# Designing a minibinder for a HAD domain-containing protein

The target is a HAD domain-containing protein from Betaproteobacteria, possibly one domain of a longer chain. Its site spans a short strand, neighbouring loops and helical surface, mixing nonpolar and charged side chains.

Target sequence: MTTLFSDFDGVLHPADAATFDCTGRLVADPRLFAWLPVLADILVPYPAVRIVVSSDWRRWLDDDNLRRVLGPLAPRFAGVVQTWGASRVDEILTEARRRKLTTWLAVDDHPTVVAASRRDARFIACEPDTGLSALPVQVRLRATLADLVNRS

Starting binder, 69 residues: MKKKYEDFSDVLLYVLEVVEKGTNVEELKEYLKEYPFPDKDEVQVVINIAKLWNKDEIVEFLEEIKEKL

Predicted structure:
Amino acid sequence: MTTLFSDFDGVLHPADAATFDCTGRLVADPRLFAWLPVLADILVPYPAVRIVVSSDWRRWLDDDNLRRVLGPLAPRFAGVVQTWGASRVDEILTEARRRKLTTWLAVDDHPTVVAASRRDARFIACEPDTGLSALPVQVRLRATLADLVNRS
Amino acid sequence: MKKKYEDFSDVLLYVLEVVEKGTNVEELKEYLKEYPFPDKDEVQVVINIAKLWNKDEIVEFLEEIKEKL
């Protein structure tokens, strides 16, 4: 079984789509989740891939609402990264260890993931402004999924 | 770490639940009479998600709501 750790901001929509009003409430930006269909298309060949949310959105939405915003990917929802740490990479590695995962990957625009992606193919780096809309990211994600799923 | 934010508005979250469950448009109409969407942007987010769920009847209704705001 393969687990995808998925960020939202800078992955499923532009990073600047997630903003807060003066009362501290998350603003409903119509660009939110605009690139979710891209992820859905990439995952079509892999019905057994589960999604664990690594996004800061796990601070703001409960699990039911996180699952709902995933749309067609909602059946894949397998919870959230429970660890809060100094870096996104550390949070993901700790969660993978906690779940005893042998096969996983992560897609994220966080600077620690960008750095890790240069030495570990399981980390797929996004640019914050283009996320999954960028063809090079889509190519890398498809290749990594094919490699991980075919190995297991 | 201290949670500083609540969920989206209650209306947005309720409509997301309805979209997922495929509840008919009439139940949604009754809810929105009492608890209307506060602005077009919240409706648009739900429309986008409802399209992902392939809920065409709900999408059509939500587009009508958006045009009235």

Every structure and binding outcome here is computed, and none is measured in an experiment. Each step mutates the template, meaning the best binder so far, and is compared with it.

## 1. Asp41Glu

Binder Asp41, in helix 3, packs against target Pro30. What is the effect of Asp41Glu on binding?

Prediction: Unfavourable; binding suffers. The variant has no reliable pose. The charge is conserved, so the extra methylene may fit poorly beside the proline. The template stays.

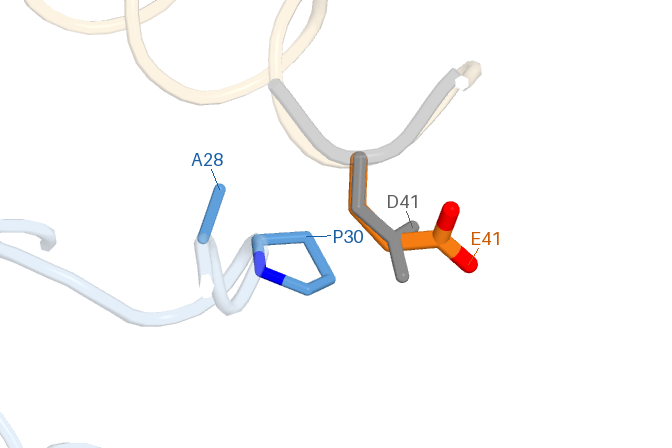
Asp41Glu near target Ala28 and Pro30, with the old side chain gray, the new one orange and target residues blue. Dashes in these pictures mark polar contacts in a single prediction; a bond that most other predictions lack is treated as absent in the text.

## 2. Leu13Gln

Binder Leu13, in helix 1, rests on target Asn65. Following Leu13Gln, how does the binder compare with the template?

Prediction: It binds worse and cannot be placed with confidence. Although glutamine could hydrogen-bond to asparagine, this position probably benefits more from nonpolar packing. Leucine stays.

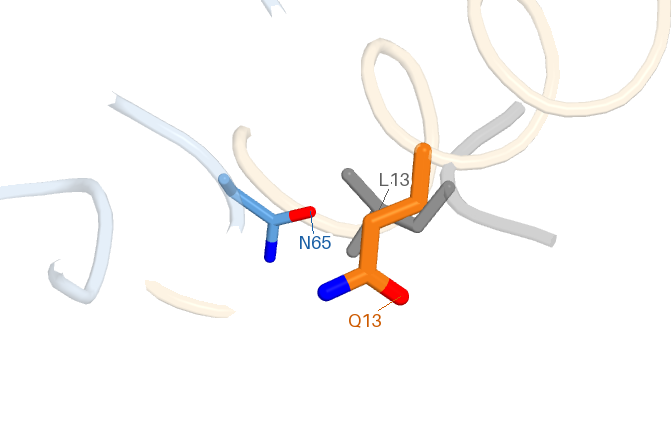
Leu13Gln beside target Asn65.

## 3. Glu20Trp

Binder Glu20, in helix 1, forms a salt bridge with target Arg67. Does Glu20Trp cost any binding?

Prediction: Yes, a great deal, and no dependable pose emerges. A bulky, neutral indole cannot supply the charge pairing that this arginine seems to need. The mutation is dropped.

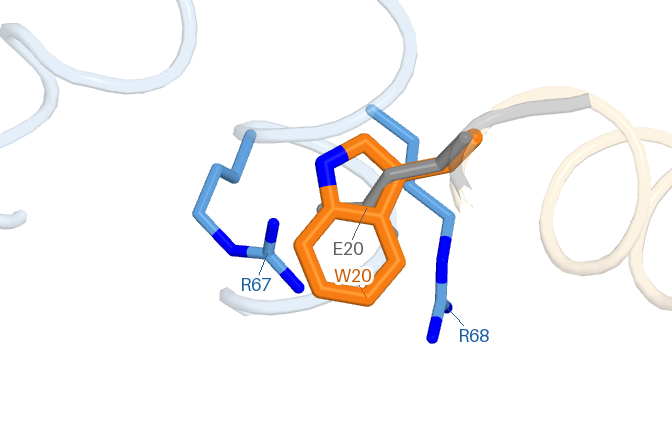
Glu20Trp, laid onto the earlier pose, with target Arg67 and Arg68.

## 4. Leu12Phe

Binder Leu12, in helix 1, has no consistent contact with the target. Characterise the effect of Leu12Phe.

Prediction: Strongly favourable; binding improves greatly, and this becomes the template. Phe12 also lacks a steady contact. Elsewhere, binder Lys2 gains a hydrogen bond to the target's Gly24 backbone, and binder Tyr5 bonds to and packs on target Asp62. Binder Phe8 leaves target Ala28, and Leu13 loosens from Asn65. The ring may act indirectly, by adjusting the binder's own packing.

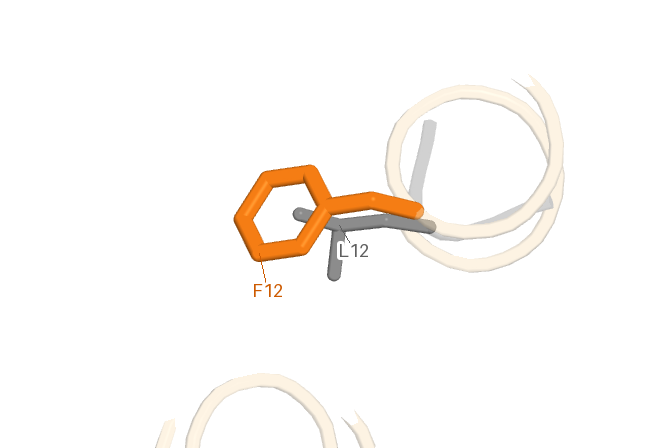
Leu12Phe, with no target residue near enough to draw.

## 5. Glu20Asp

Binder Glu20 now pairs with target Arg67 and Arg68, also packing on the latter. How does Glu20Asp compare with the template?

Prediction: It binds far worse, with no trustworthy pose. Aspartate keeps the charge but is shorter, and may not reach the arginines well in this arrangement. The template is unchanged.

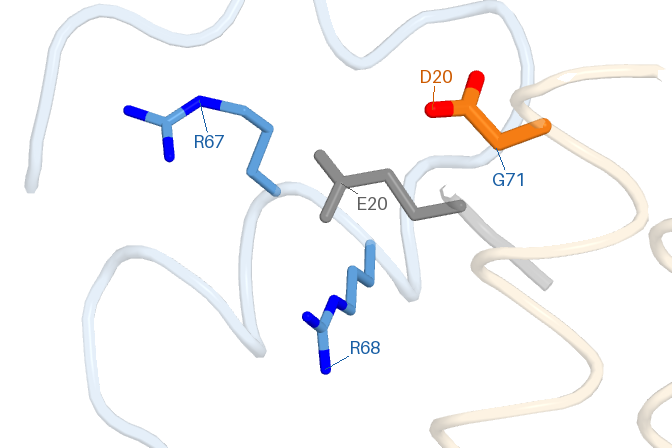
Glu20Asp with target Arg67, Arg68 and Gly71.

## 6. Asp56Thr

Binder Asp56 lies in helix 4, without a steady target contact. Is there a binding cost to Asp56Thr?

Prediction: Yes, binding is weaker. Thr56 makes no steady contact either. Binder Glu42 gains a salt bridge to target Arg25, but binder Lys2 loses its Gly24 bond and binder Lys4 leaves target Arg59 and Trp60. Local contacts do not explain these distant changes. Aspartate stays.

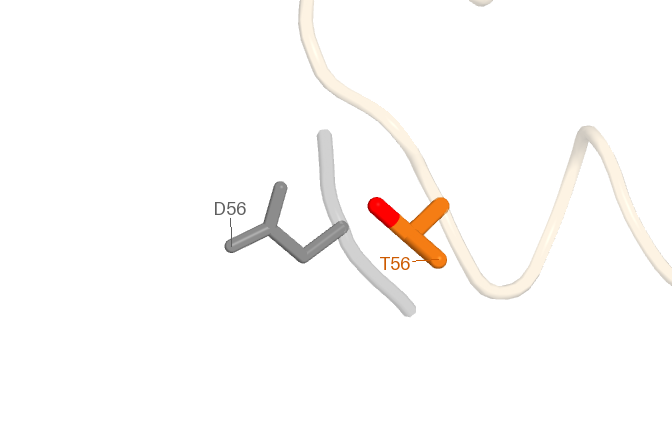
Asp56Thr, with no target residue close enough to show.

## 7. Lys2Thr and Ile49Met

Binder Lys2, in the N-terminal loop, packs on target Gly24 and bonds to its backbone. Binder Ile49, in helix 3, grazes target Arg68 and Val69. What effect do Lys2Thr and Ile49Met have together?

Prediction: Unfavourable; binding declines. Met49 packs on target Phe33 and Val69, and binder Leu13 regains Asn65. However, Thr2 holds no steady contact, and binder Lys4 loses target Arg59, Leu61 and Asp62. The loosened loop may outweigh the added packing, though neither mutation is isolated. Both are dropped.

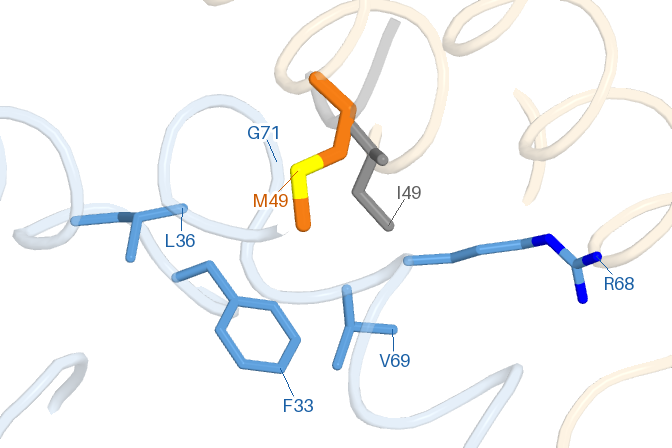
Ile49Met among target Phe33, Leu36, Arg68, Val69 and Gly71.

## 8. Glu17Tyr

Binder Glu17, in helix 1, lies against target Arg68. Following Glu17Tyr, how does binding compare with the template's?

Prediction: It is far worse, and the placement is uncertain. Tyrosine can stack on arginine, but here its bulk or the lost negative charge probably counts for more. Glutamate stays.

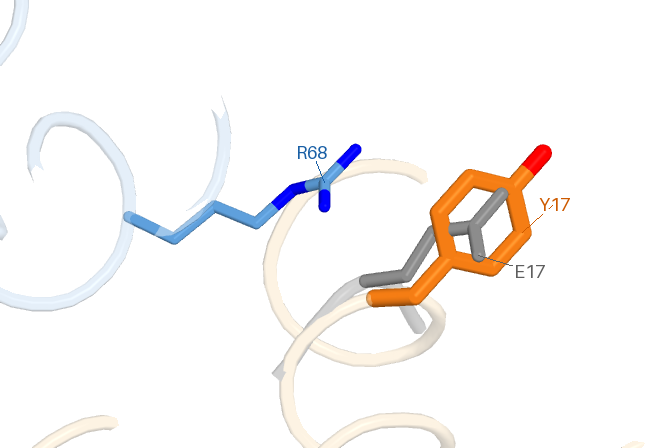
Glu17Tyr, overlaid on the earlier pose, beside target Arg68.

## 9. Lys4Tyr, Phe8Met and Leu52Lys

Binder Lys4, in the N-terminal loop, bonds to the target's Arg58 backbone and packs along Arg59 to Asp62. Binder Phe8, in helix 1, makes a backbone hydrogen bond to target Arg25 and packs on Leu26, Trp57, Trp60 and Leu61. Binder Leu52, in helix 3, touches target Leu36 and Pro37. Do Lys4Tyr, Phe8Met and Leu52Lys cost any binding?

Prediction: Yes, the loss is large, with no convincing pose. Placing a charge against nonpolar Leu36 and Pro37 is one plausible cause, but three contact points change at once. None is kept.

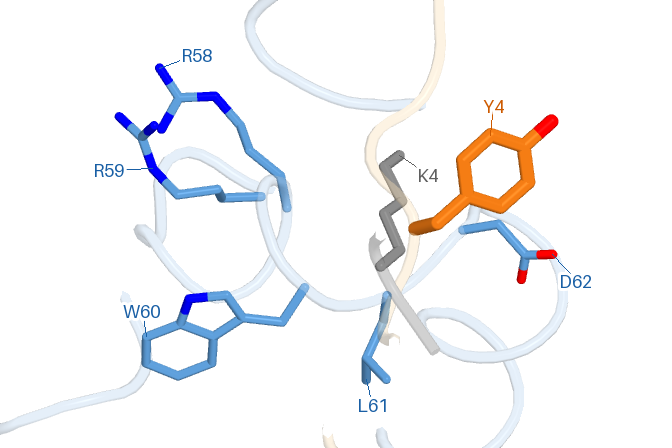
Lys4Tyr alongside target Arg58 to Asp62.

## 10. Glu6Asp

Binder Glu6, in the N-terminal loop, only brushes target Arg25. Characterise the effect of Glu6Asp.

Prediction: Strongly unfavourable; binding drops sharply. Asp6 has no steady contact, binder Lys2 loses its bond to target Gly24, and binder Lys4 leaves target Arg59 and Trp60. The shorter side chain may alter the loop's preferred shape. The template stays.

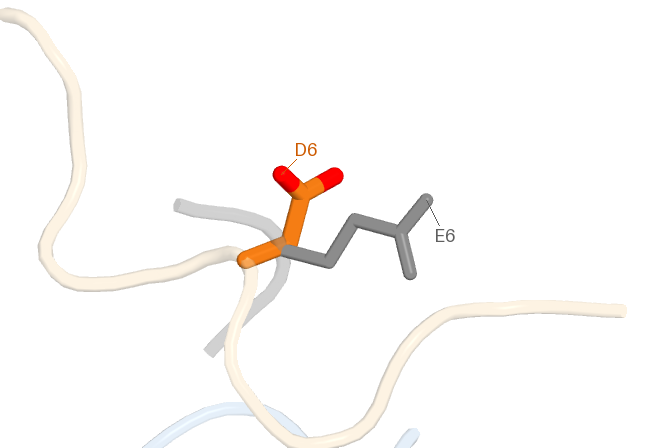
Glu6Asp, with no target residue within drawing range.

## 11. Leu16Tyr, Glu42Leu and Val45Thr

Binder Leu16, in helix 1, packs on target Arg68 and Val69. In helix 3, binder Glu42 touches target Ala28, and binder Val45 touches Ala28, Asp29 and Leu32. With Leu16Tyr, Glu42Leu and Val45Thr, how does the binder compare with the template?

Prediction: It binds far worse and finds no reliable position. Tyrosine may crowd Val69, and threonine brings a hydroxyl to a largely nonpolar contact, but the causes cannot be separated. All are dropped.

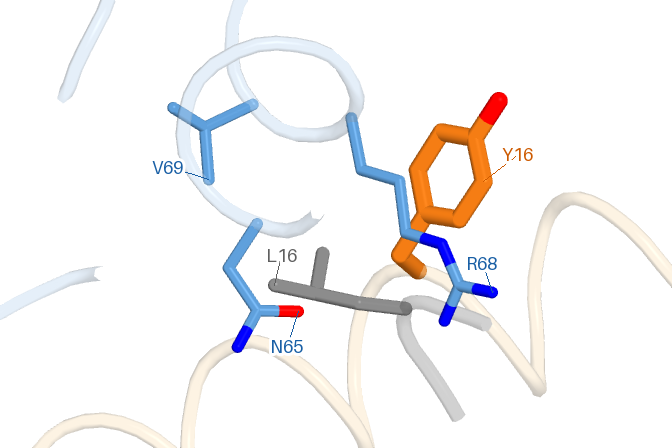
Leu16Tyr with target Asn65, Arg68 and Val69.

## 12. Lys2Ala and Leu13Ser

Binder Lys2 bonds to target Gly24, while binder Leu13 lightly touches target Leu61 and Asn65. Does pairing Lys2Ala with Leu13Ser cost binding?

Prediction: Yes, heavily, and the pose is unresolved. Alanine cannot make lysine's side-chain bond, and serine, like glutamine earlier, makes position 13 polar. Either could contribute, and neither is kept.

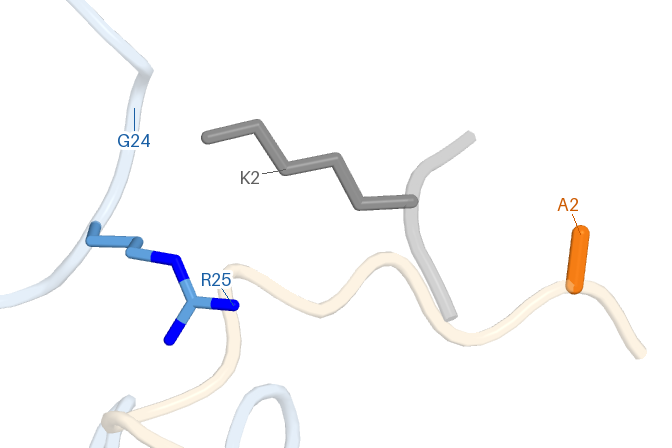
Lys2Ala, laid onto the earlier pose, near target Gly24 and Arg25.

## 13. Lys2His

Binder Lys2 packs on target Gly24 as well as bonding to its backbone. What is the effect of Lys2His alone?

Prediction: Strongly unfavourable; binding suffers badly. His2 finds no steady partner, and binder Lys4 loses target Arg59, Trp60 and Leu61. Lysine's reach and charge probably help secure the loop in this pose, consistent with the threonine and alanine variants. Lysine stays.

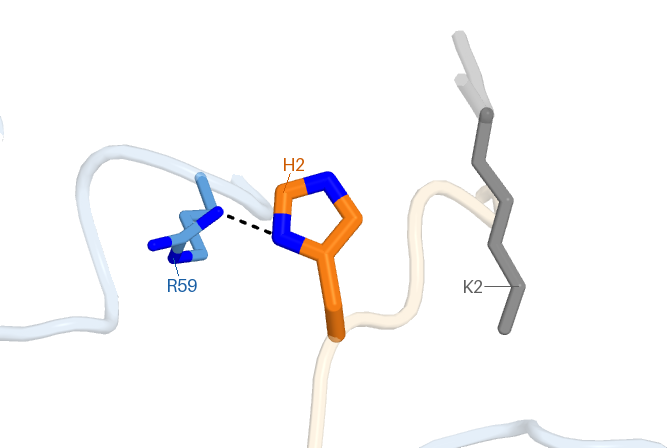
Lys2His near target Arg59, with the old binder laid onto the new pose.

## 14. Lys4Gly and Glu17Gln

Binder Lys4 runs along target Arg58 to Asp62, and binder Glu17 packs on target Arg68. Following Lys4Gly and Glu17Gln, how does the binder compare with the template?

Prediction: It binds worse. Gly4 only skims target Trp60, and Gln17 only skims Arg68. Binder Phe8 and Trp53 pick up target Leu32 and Pro72 respectively, but the binder's Lys2 and Tyr5 lose their bonds to Gly24 and Asp62. A more flexible loop and a neutralised acid could both matter. Neither carries forward.

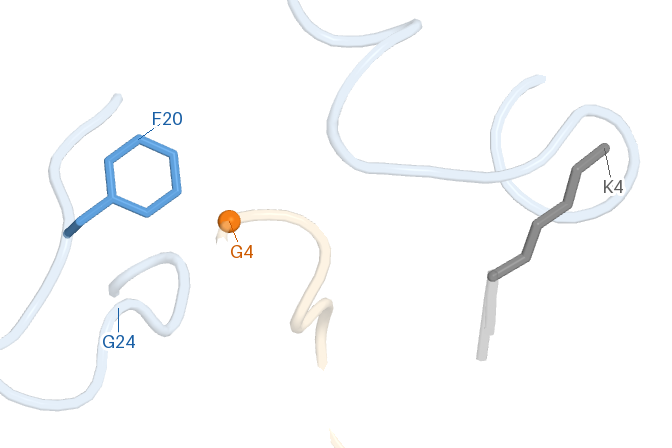
Lys4Gly with target Phe20 and Gly24, the old binder overlaid on the new pose.

## 15. Phe8Val and Asn48Phe

Binder Phe8 sits against target Leu26, Trp57, Trp60 and Leu61. Binder Asn48, in helix 3, hydrogen-bonds to the target's Pro30 backbone. Do Phe8Val and Asn48Phe carry a binding cost?

Prediction: Yes, a large one, with no credible pose. Valine is smaller and less suited to helices, while phenylalanine cannot replace asparagine's hydrogen bond. Their shares of the loss are unknown. The template stays.

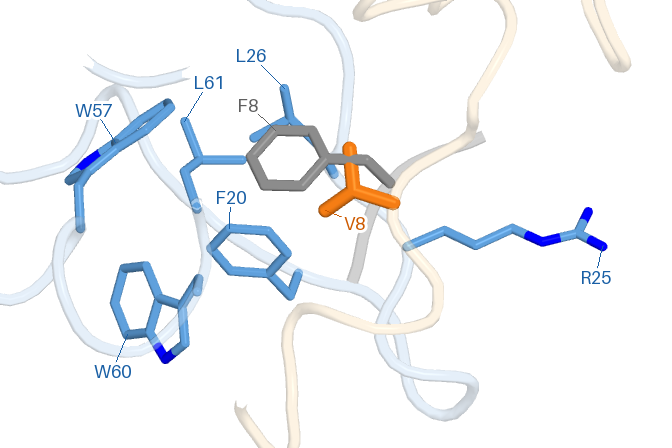
Phe8Val among target residues including Leu26, Trp57, Trp60 and Leu61.

## 16. Glu20Lys

Binder Glu20 forms salt bridges with target Arg67 and Arg68. Characterise the effect of Glu20Lys.

Prediction: Strongly unfavourable; binding falls steeply and the binder has no assured placement. Reversing the charge probably turns attraction to the two arginines into repulsion. The mutation is dropped.

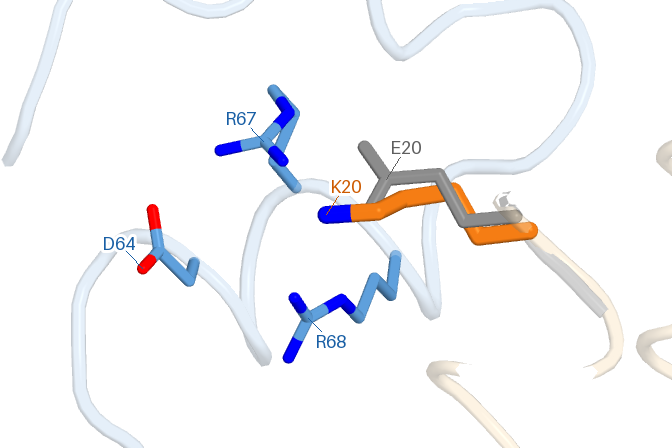
Glu20Lys, laid onto the earlier pose, with target Asp64, Arg67 and Arg68.

## 17. Leu13Phe, Glu20Asp and Asp39Asn

Binder Leu13 grazes target Leu61 and Asn65, and binder Glu20 pairs with target Arg67 and Arg68. Binder Asp39, in a loop, has no steady target contact. After Leu13Phe, Glu20Asp and Asp39Asn, how does the binder compare with the template?

Prediction: It binds far better and becomes the template. The pose shifts. Phe13 packs on target Leu26, Leu61 and Asn65, Asp20 keeps both salt bridges, and Asn39 makes no steady contact. Binder Asp7 gains a salt bridge to target Arg25, and binder Phe8 gains target Val27 and Ala28. Binder Lys2 loses its Gly24 bond, and Lys4 leaves Arg59 and Trp60.

Glu20Asp alone was strongly unfavourable in step 5, so its partners evidently change the context. Perhaps the larger ring at 13 reseats helix 1 where the shorter acid can reach, but no variant isolates that mutation.

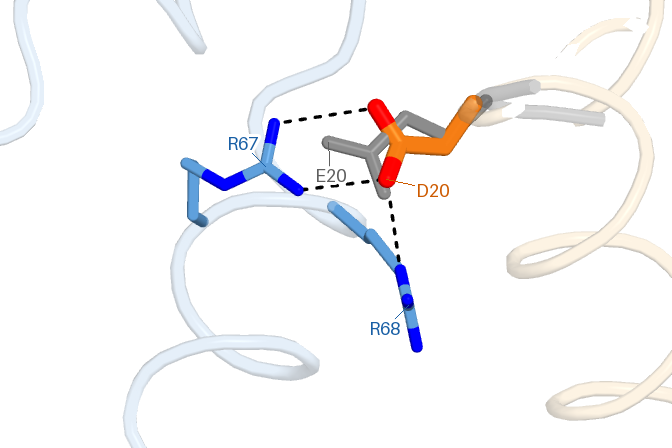
Glu20Asp with target Arg67 and Arg68.

## 18. Phe8Leu and Pro38Lys

Binder Phe8 now packs on target Leu26, Val27 and Ala28. Binder Pro38, in a loop, has no consistent target contact. Do Phe8Leu and Pro38Lys cost any binding?

Prediction: No, binding improves, and this becomes the template. Neither new residue touches the target steadily. Binder Phe12 gains target Leu32, while binder Glu42 and Val45 leave target Ala28. In the shifted pose, a smaller residue at 8 may let Phe12 approach, though replacing the loop's proline could also contribute.

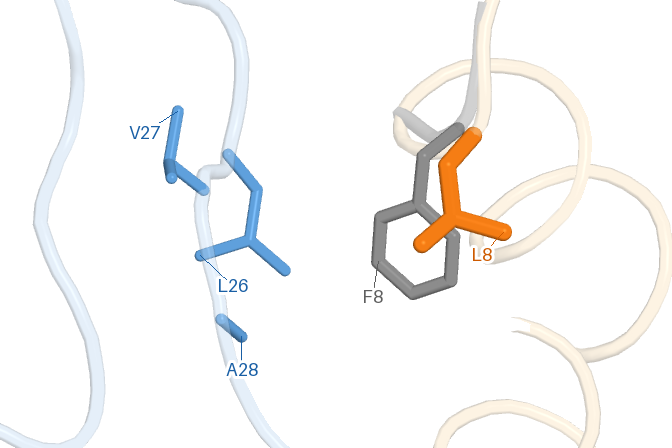
Phe8Leu beside target Leu26, Val27 and Ala28.

## 19. Asp41Phe and Asn48Tyr

Binder Asp41 packs on target Pro30, and binder Asn48 bonds to that proline's backbone. What effect do Asp41Phe and Asn48Tyr have?

Prediction: Strongly unfavourable; binding suffers greatly. Phe41 still packs on Pro30. Tyr48 gives up the original bond, instead packing on target Leu32, Phe33 and Ala34 and bonding to the Phe33 backbone. The added contacts do not explain the loss, though two large rings may seat helix 3 poorly. Both are dropped.

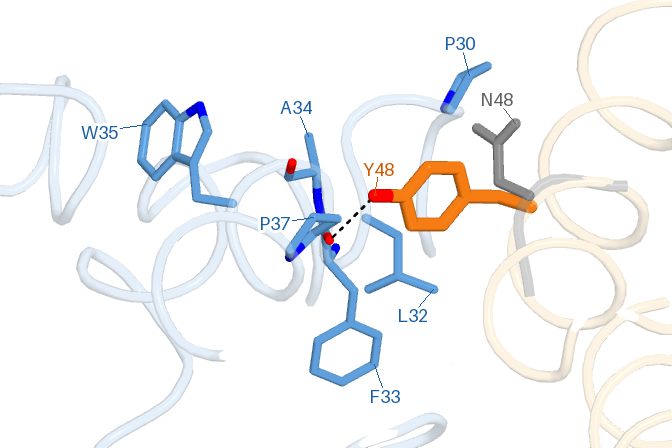
Asn48Tyr with target Pro30, Leu32 to Trp35, and Pro37.

## What this target wants from a binder

The best design comes from step 18 and carries Phe8Leu, Leu12Phe, Leu13Phe, Glu20Asp, Pro38Lys and Asp39Asn. It is predicted to bind far better than the start, with a confidently modelled interface.

Final binder: MKKKYEDLSDVFFYVLEVVDKGTNVEELKEYLKEYPFKNKDEVQVVINIAKLWNKDEIVEFLEEIKEKL

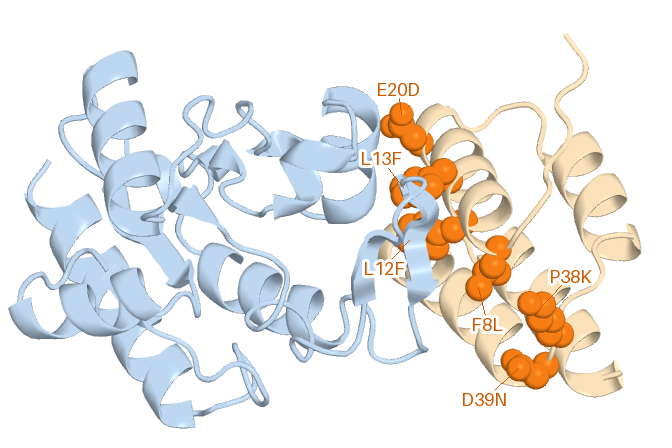
The final complex, with the target pale blue, the binder pale orange and side chains that differ from the start as orange spheres.

Along binder helix 1, the predictions favour a nonpolar centre flanked by acids. Phe12 and Phe13 cover target Leu26, Leu32 and Leu61, and Leu16 meets target Arg68 and Val69. At one end, binder Asp7 and Asp10 pair with target Arg25, while binder Ser9 bonds to the Leu26 backbone. At the other, binder Glu17 rests on target Arg68, and an acid at 20 pairs with Arg67 and Arg68, its best length depending on context.

Along binder helix 3, they favour keeping compact Asp41, Val45 and Asn48, together with Gln44, around target Pro30. Binder Leu52 covers target Pro37, and binder Trp53 bonds to the Arg68 backbone while packing on Gly71 and Ala74.

The predictions disfavour polar residues at binder position 13, loss of negative charge at 17 or 20, and enlargement at 41 or 48, although the evidence for 48 comes only from combined mutations. The binder's N-terminal loop is sensitive in the earlier pose, but its Lys2 and Lys4 contacts are absent from the final one, so a contact's predicted value depends on the pose it supports.